# Design review: a minibinder against DarP

The target was the dual-action ribosomal maturation protein DarP, from Gammaproteobacteria.

Target sequence: MSDADTPGQPQEELPSKSQAKREMQDLRELAAALAALPEERIHQLPASSALIEGLLEVRHLPDGDPRRRQTLYLGRQILEEDEQALRRAVAGQTAGTPEHTRRLHMAERWRERLIHEGKPALTEFMDRYPQTDVQHLRQLIRNAARQSDSGDRNSPRRRLYRYLRERIDEGEQL

Starting binder sequence: NPTLEELAKSYDYMFRRWEKRLRRYQASGDPGDRATLLNAMENVAGILADLIRDYIAQDARDRAAA

The predicted pose of the binder on its target:
Amino acid sequence: MSDADTPGQPQEELPSKSQAKREMQDLRELAAALAALPEERIHQLPASSALIEGLLEVRHLPDGDPRRRQTLYLGRQILEEDEQALRRAVAGQTAGTPEHTRRLHMAERWRERLIHEGKPALTEFMDRYPQTDVQHLRQLIRNAARQSDSGDRNSPRRRLYRYLRERIDEGEQL
Amino acid sequence: NPTLEELAKSYDYMFRRWEKRLRRYQASGDPGDRATLLNAMENVAGILADLIRDYIAQDARDRAAA
Repeated sequence: MSDADTPGQPQEELPSKSQAKREMQDLRELAAALAALPEERIHQLPASSALIEGLLEVRHLPDGDPRRRQTLYLGRQILEEDEQALRRAVAGQTAGTPEHTRRLHMAERWRERLIHEGKPALTEFMDRYPQTDVQHLRQLIRNAARQSDSGDRNSPRRRLYRYLRERIDEGEQL
Repeated sequence: NPTLEELAKSYDYMFRRWEKRLRRYQASGDPGDRATLLNAMENVAGILADLIRDYIAQDARDRAAA
């Protein structure tokens, strides 16, 4: 009962099953809102081509369970995207830029390199983004290397991707 | 509740999306393209299942009326 306050350093804790469901419902609702945008706005989203294509397809699915299932799928895909940029786009405040999209793809490429190439990729990443917690990154890589492509929000591959995105975004801000 | 015509239009659209994704994956071999292909396949299969279910129900009603 008494773990509402984490000690001194905030850390990402594994959410309870109830928290995970609420977070996934929030992501599904975001996907539905994105899919409801005008087509021109969807094309301009700061998102992967795969997410954009999926969002454009939602309006062509039968209303009801098919749309609900597809928005759930797309909500899971948002875990590999810049969620806050997408939320701003729904609010009408941001259009995507080519630079933002390149950074998303860079994080995907780094994930695959770190999983498959091992230490040379890790050394190169640390040289480029020295603010990175190497112990934490090593653990994320280990977990992602063991995981098949299953699971939802907390899959090891998605956790690794999000961490890389954050480090790249921080390292490229001035 | 979608009509049979609406389901058929959705099926046609999603089948074309599946075909496009199949060609893309065959050319690239990329895991990301495979994932979008599998998603399209699931959508096509789901709509087809709905079509079949609705046709079976309609056929049963038509037979009972004869």

All structures and binding effects described here came from computation, and none was measured.

## The patch around the target's Leu61 and Pro62

The first design carried M14I, in the binder's first helix, and computed binding stayed about level. Like the methionine, isoleucine rested against the target's Glu57 and Leu61. The binder shifted, however: its Leu7 and Ser10 left the target's Pro62, while its second helix traded a hydrogen bond to the target's Gln70 for other contacts. These changes may have cancelled out, and the starting sequence remained the working design.

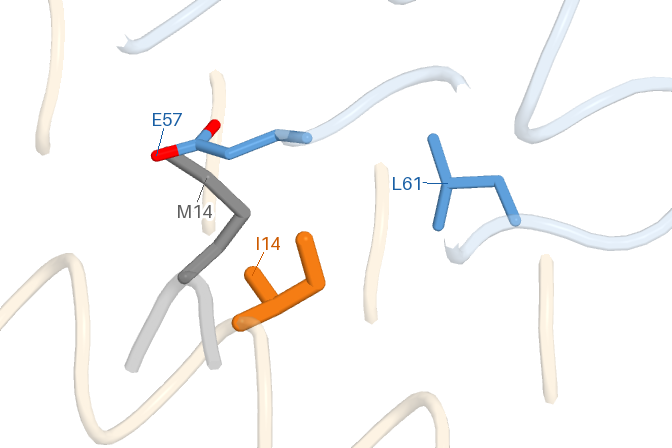
M14I beside the target's Glu57 and Leu61, with the old binder overlaid on the new placement, the old side chain gray, the new one orange and target residues blue. In every panel, a dashed line is a polar contact in that particular model; only those that persist from model to model count as bonds in the text.

I47A, in the second helix, was predicted to diminish binding sharply. The binder's Ile47 had leaned on Pro62 in a target loop, and with alanine there the binder could not be placed reliably. A lone methyl group was probably too small to maintain this nonpolar contact.

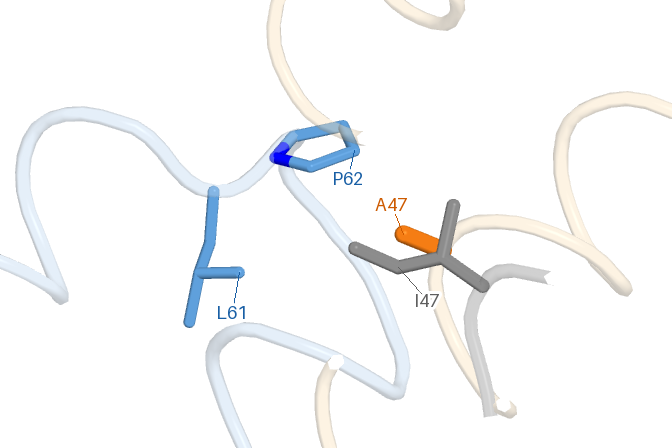
I47A with the target's Leu61 and Pro62.

With N43Q, one turn earlier, the design was expected to be a much weaker binder. The binder's Asn43 had touched the target's Leu61 and hydrogen-bonded to its Arg69 and Gln70, but the variant had no dependable binding arrangement. Glutamine carries the same amide one carbon farther out, which suggested that reach mattered as well as polarity.

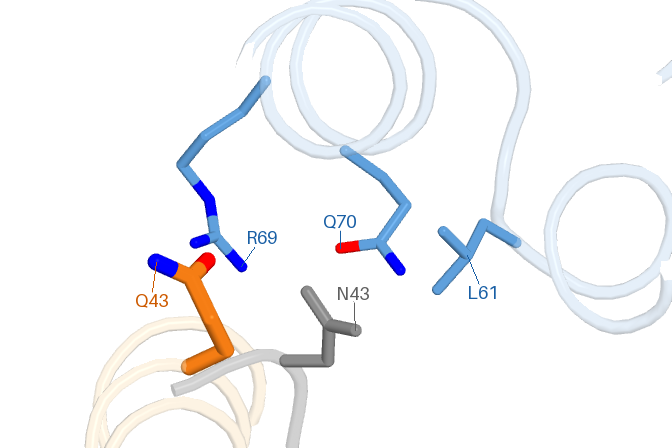
N43Q overlaid on the earlier complex, near the target's Leu61, Arg69 and Gln70.

Computed binding went up with D50Y, farther along the second helix. The binder's Asp50 had only grazed the target's Pro66, whereas tyrosine lay against that proline and hydrogen-bonded to the backbone of the target's Asp63. Aromatic rings pair well with proline, a plausible source of the gain. The binder's Asn43 and Ile47 also settled against the target's Gln70 and Leu61, respectively. This became the working design.

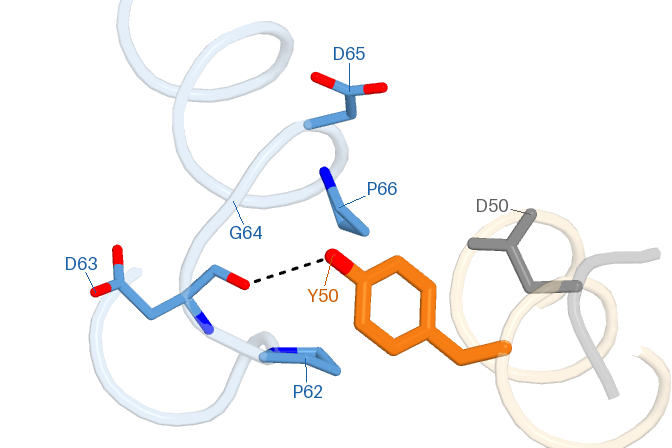
D50Y alongside the target's stretch from Pro62 to Pro66.

The swap I47V was expected to enhance affinity, and it was carried forward. Valine kept the contact with the target's Pro62 but gave up Leu61. Meanwhile the binder's Met14 reached the target's His60, and its Tyr50 moved its hydrogen bond to the backbone of the target's Asp65. Set beside the alanine result, this suggested that position 47 could profit from a modest trim, provided a branched, nonpolar side chain remained.

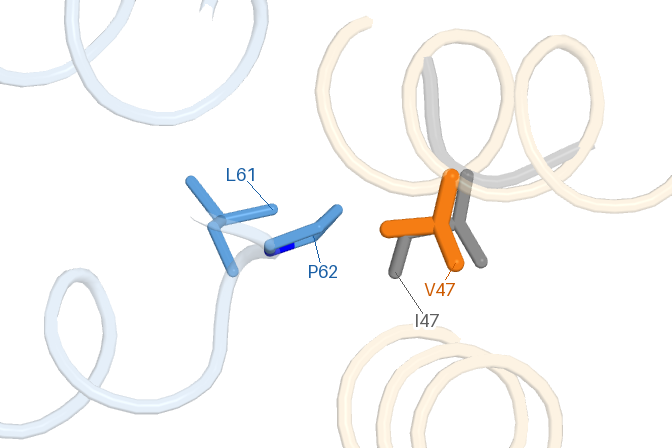
I47V next to the target's Leu61 and Pro62.

## The second helix and its flanks

T36K, early in the second helix, was predicted to diminish binding. Threonine had made no lasting contact, and lysine merely brushed the target's Ala50. The binder's Arg24 lost its salt bridge to the target's Glu53 as its Arg17 gained one, and its Tyr50 regained the bond to the target's Asp63. These exchanges did not clearly explain the decline.

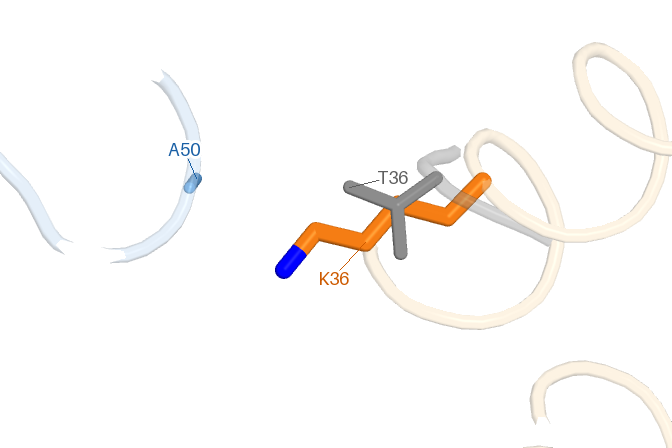
T36K near the target's Ala50.

Computed binding went down steeply with N39D. The binder's Asn39 had hydrogen-bonded to the target's Gln70 and rested on its Tyr73; with aspartate, no convincing complex emerged. Aspartate is similar in shape but charged and unable to donate a side-chain hydrogen bond, so it may have been costly to shield from water here.

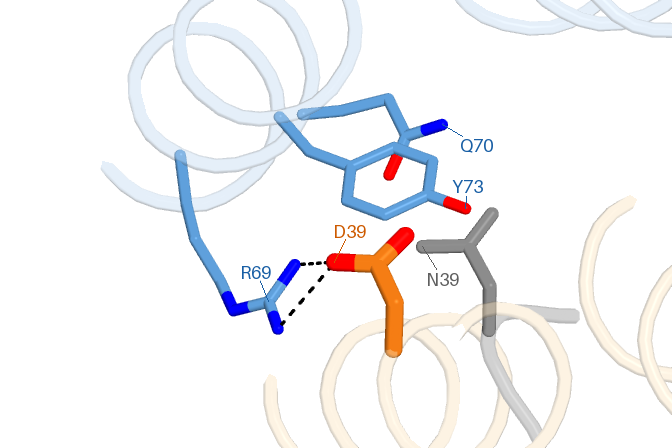
N39D with the target's Arg69, Gln70 and Tyr73.

Pairing T36K with D54M, toward opposite ends of the second helix, was expected to reduce affinity. Neither original residue had held a steady contact. Lysine again skimmed the target's Ala50, while methionine found no partner. The target's Glu53 again switched from the binder's Arg24 to Arg17, and the binder's Tyr50 lost its bond to the target's Asp65. Adding methionine thus failed to rescue the lysine swap.

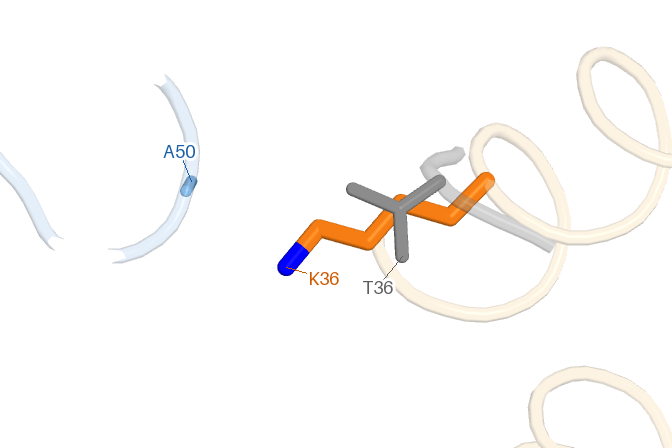
T36K, from the paired design, beside the target's Ala50.

The A40E design was expected to be a far weaker binder. The binder's Ala40 had no persistent target contact, yet glutamate there left the binder's placement uncertain. A larger, charged side chain may have fitted poorly among the neighbors it had in this working design, though the contacts did not establish a cause.

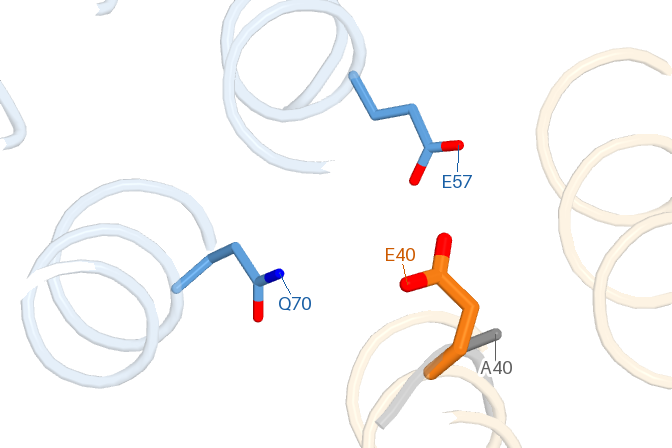
A40E superimposed on the earlier complex, with the target's Glu57 and Gln70.

A45V left computed binding essentially unchanged. Neither alanine nor valine engaged the target from this spot in the middle of the second helix, so the added nonpolar bulk apparently had nothing to work against. The swap was not kept.

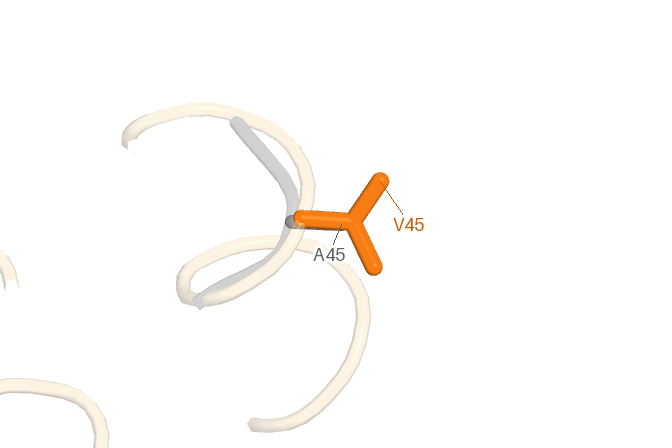
A45V, with no target residue close enough to draw.

D33R, near the start of the second helix, was predicted to diminish binding greatly. The binder's Asp33 had not steadily touched the target, and the arginine variant had no trustworthy placement, so contacts offered no explanation. Acidic residues often stabilize the beginning of a helix, and reversing the charge might have unsettled the binder itself.

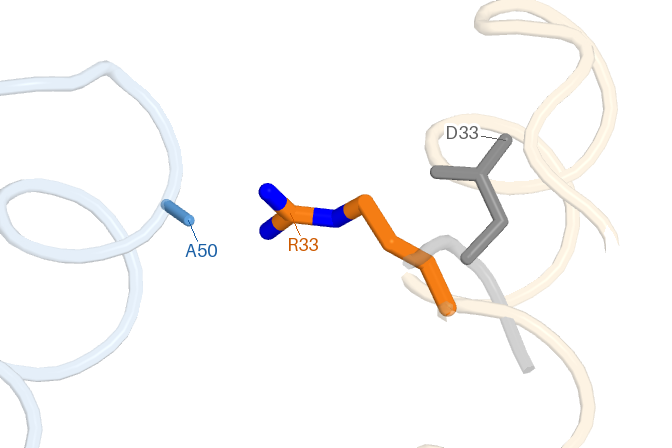
D33R overlaid on the earlier complex, near the target's Ala50.

## The target's helix from Asp65 to Tyr73

A design combining N39A, E42I and Y50D was predicted to boost binding greatly, and it became the working design. The binder's Ala39 gave up the hydrogen bond to the target's Gln70 and only grazed Tyr73. Its Ile42 made no steady contact, whereas the backbone of Glu42 had bonded to the target's Arg69. The restored Asp50 now lay against the target's Asp65, Pro66 and Arg69, forming a salt bridge with the arginine.

The binder also shifted. Its Asn43 gained a hydrogen bond to the target's Gln70 and contact with Tyr73, and its Arg17 replaced Arg21 as a partner for the target's Glu53. Aspartate had earlier fared worse than tyrosine at position 50, so its value probably depended on this new seating. No single swap could be given the credit.

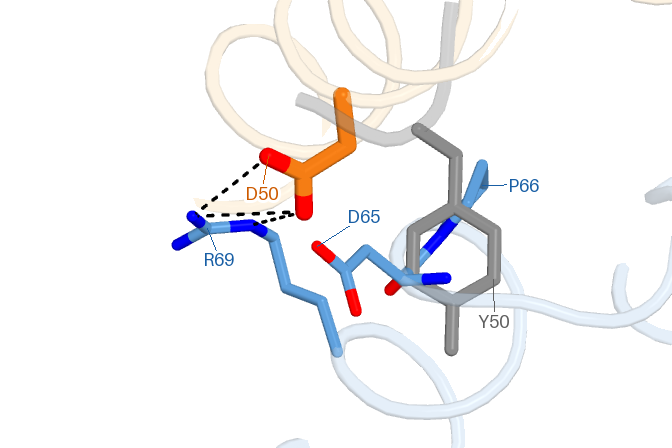
Y50D with the target's Asp65, Pro66 and Arg69, the old binder overlaid on the new placement.

Together, A39L, D50S and L51D were expected to reduce affinity severely. The binder's Ala39 had sat lightly by the target's Tyr73, its Asp50 had paired with the target's Arg69, and its Leu51 had covered the target's Leu61, Pro62 and Pro66. The variant gave no reliable complex. Losing the salt bridge, putting charge on a nonpolar patch or crowding the tyrosine could each have contributed.

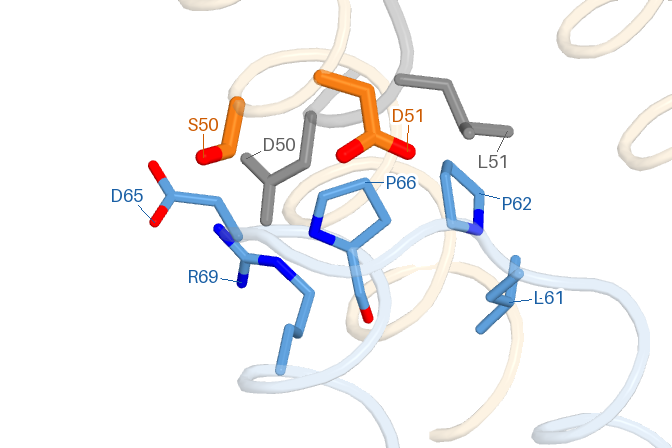
L51D and D50S superimposed on the earlier complex, with the target's Leu61, Pro62, Asp65, Pro66 and Arg69.

## The edge near the target's Ala50 and the neighboring glutamates

When T36K was made alone in the new working design, computed binding went down sharply. The binder's Thr36 still had no regular partner, and with lysine the binder found no well-defined seat on the target. No direct contact accounted for this, although the direction matched the earlier designs with that swap.

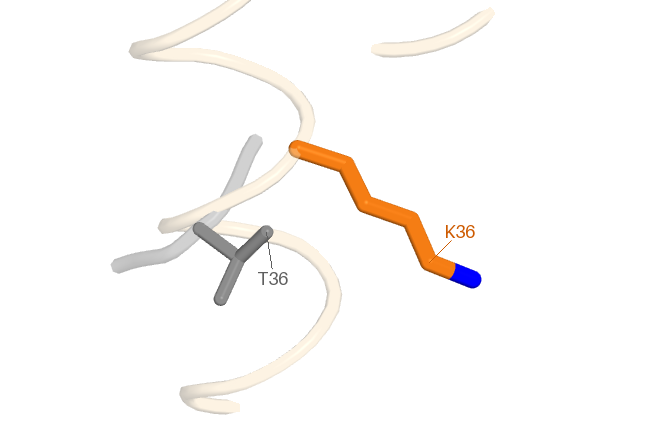
T36K overlaid on the earlier complex, with no target residue near enough to show.

The design with both T36K and A40E was expected to be a stronger binder, and both swaps entered the working design. Lysine brushed the target's Glu80, where threonine had lacked a contact. Glutamate kept alanine's light touch on the target's Tyr73 and also reached Ala50. Elsewhere, the binder's Pro2 met the target's Pro62, and its Leu51 left the target's Leu61. The binder's Asp54 moved onto the target's Pro66, shedding both a backbone hydrogen bond and a like-charge encounter with the target's Asp65.

Since T36K alone had fared badly on the same background, Glu40 made the difference when Lys36 was present. The two binder residues sat a helical turn apart, where opposite charges can stabilize each other. That could explain why each had been harmful singly, though A40E alone was tried only before the binder shifted.

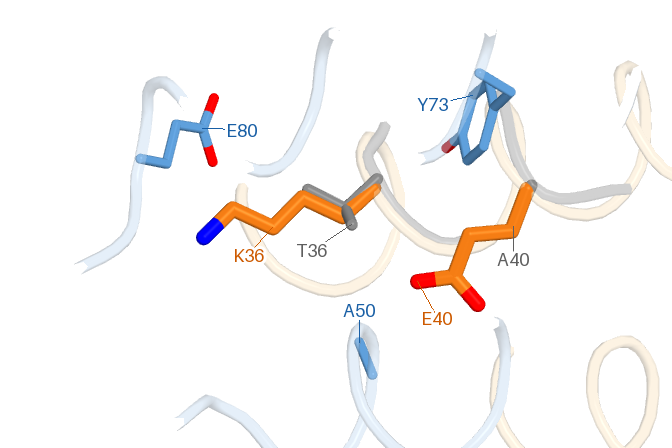
A40E and T36K with the target's Ala50, Tyr73 and Glu80.

R17K, in the first helix, made no appreciable difference to computed binding and was not adopted. Arginine had formed salt bridges with the target's Glu53 and Glu57, while lysine simply rested against Glu57. The binder's Glu40 also came near the like-charged Glu53 of the target. The contacts looked poorer than the outcome, suggesting that these bridges were dispensable, perhaps because the binder's Arg21 and Arg24 served the same glutamates.

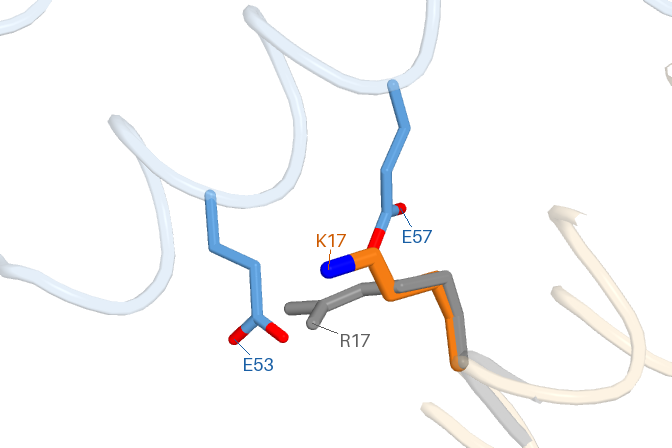
R17K with the target's Glu53 and Glu57, the old binder overlaid on the new placement.

Combining M14R and D54Y, one in each helix, was predicted to diminish binding heavily. The binder's Met14 had nestled against the target's Glu57 and Leu61, and its Asp54 against the target's Pro66. The variant could not be positioned with any certainty. Arginine may have brought too much charge and bulk beside the leucine, but its effect could not be separated from the tyrosine's.

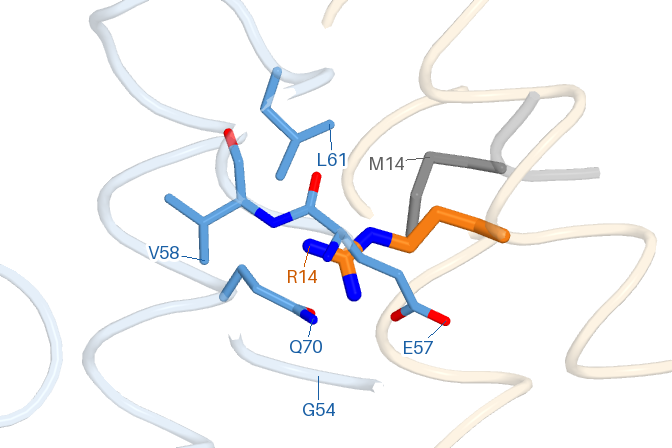
M14R superimposed on the earlier complex, among the target's Gly54, Glu57, Val58, Leu61 and Gln70.

E40K was expected to reduce affinity by a wide margin and was not kept. Lysine touched the target's Ala50 and Tyr73 as lightly as glutamate had, and the binder's Arg21 even gained a salt bridge to the target's Glu53, so the contacts did not explain the loss. Repulsion from the binder's own Lys36 was a possible cause, consistent with the proposed charge pair.

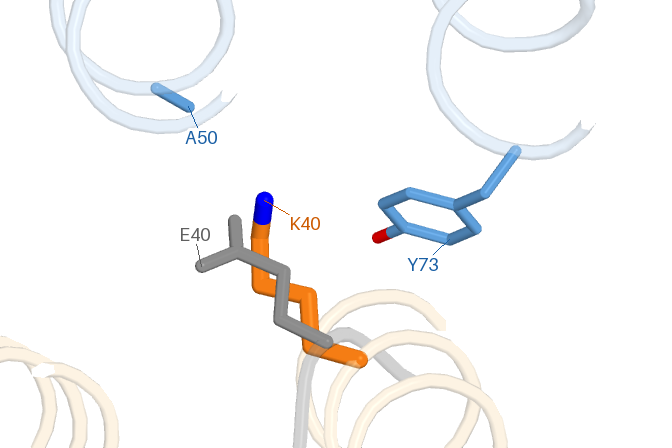
E40K beside the target's Ala50 and Tyr73.

## The interface as a whole

The best design overall carried T36K, N39A, A40E, E42I and I47V, with position 50 back at aspartate. It was expected to be a much stronger binder than the starting sequence, and its interface was predicted with confidence.

Best design sequence: NPTLEELAKSYDYMFRRWEKRLRRYQASGDPGDRAKLLAEMINVAGVLADLIRDYIAQDARDRAAA

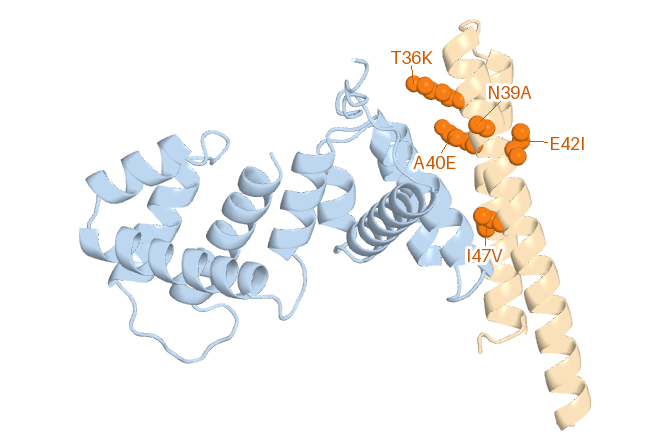
The whole final complex, with the target pale blue, the binder pale orange and the side chains that differ from the start as orange spheres.

The predictions favored nonpolar cover for the target's Leu61, Pro62 and Pro66, supplied by the binder's Met14, Val47 and Leu51, with help from Pro2. At position 47, valine did better than isoleucine, and alanine far worse. Beside this patch, they favored a short amide at binder position 43 for the target's Gln70 and Tyr73. In the final arrangement, the binder's Asp50 and Gly46 backbone held the target's Arg69, with a small, neutral residue at binder position 39.

On the first helix, the binder's Ser10 and Tyr13 met the target's His60, though neither was varied. Basic side chains at binder positions 17, 21 and 24 faced the target's Glu53 and Glu57, and lysine served about as well as arginine at 17.

The predictions disfavored lengthening the binder's Asn43, or introducing Asp39, Arg33 or Lys40. Charges at binder positions 14 and 51 also looked risky, although they appeared only in combined swaps. The binder's Lys36 and Glu40 were favored as a pair, and neither helped in the designs that lacked the other.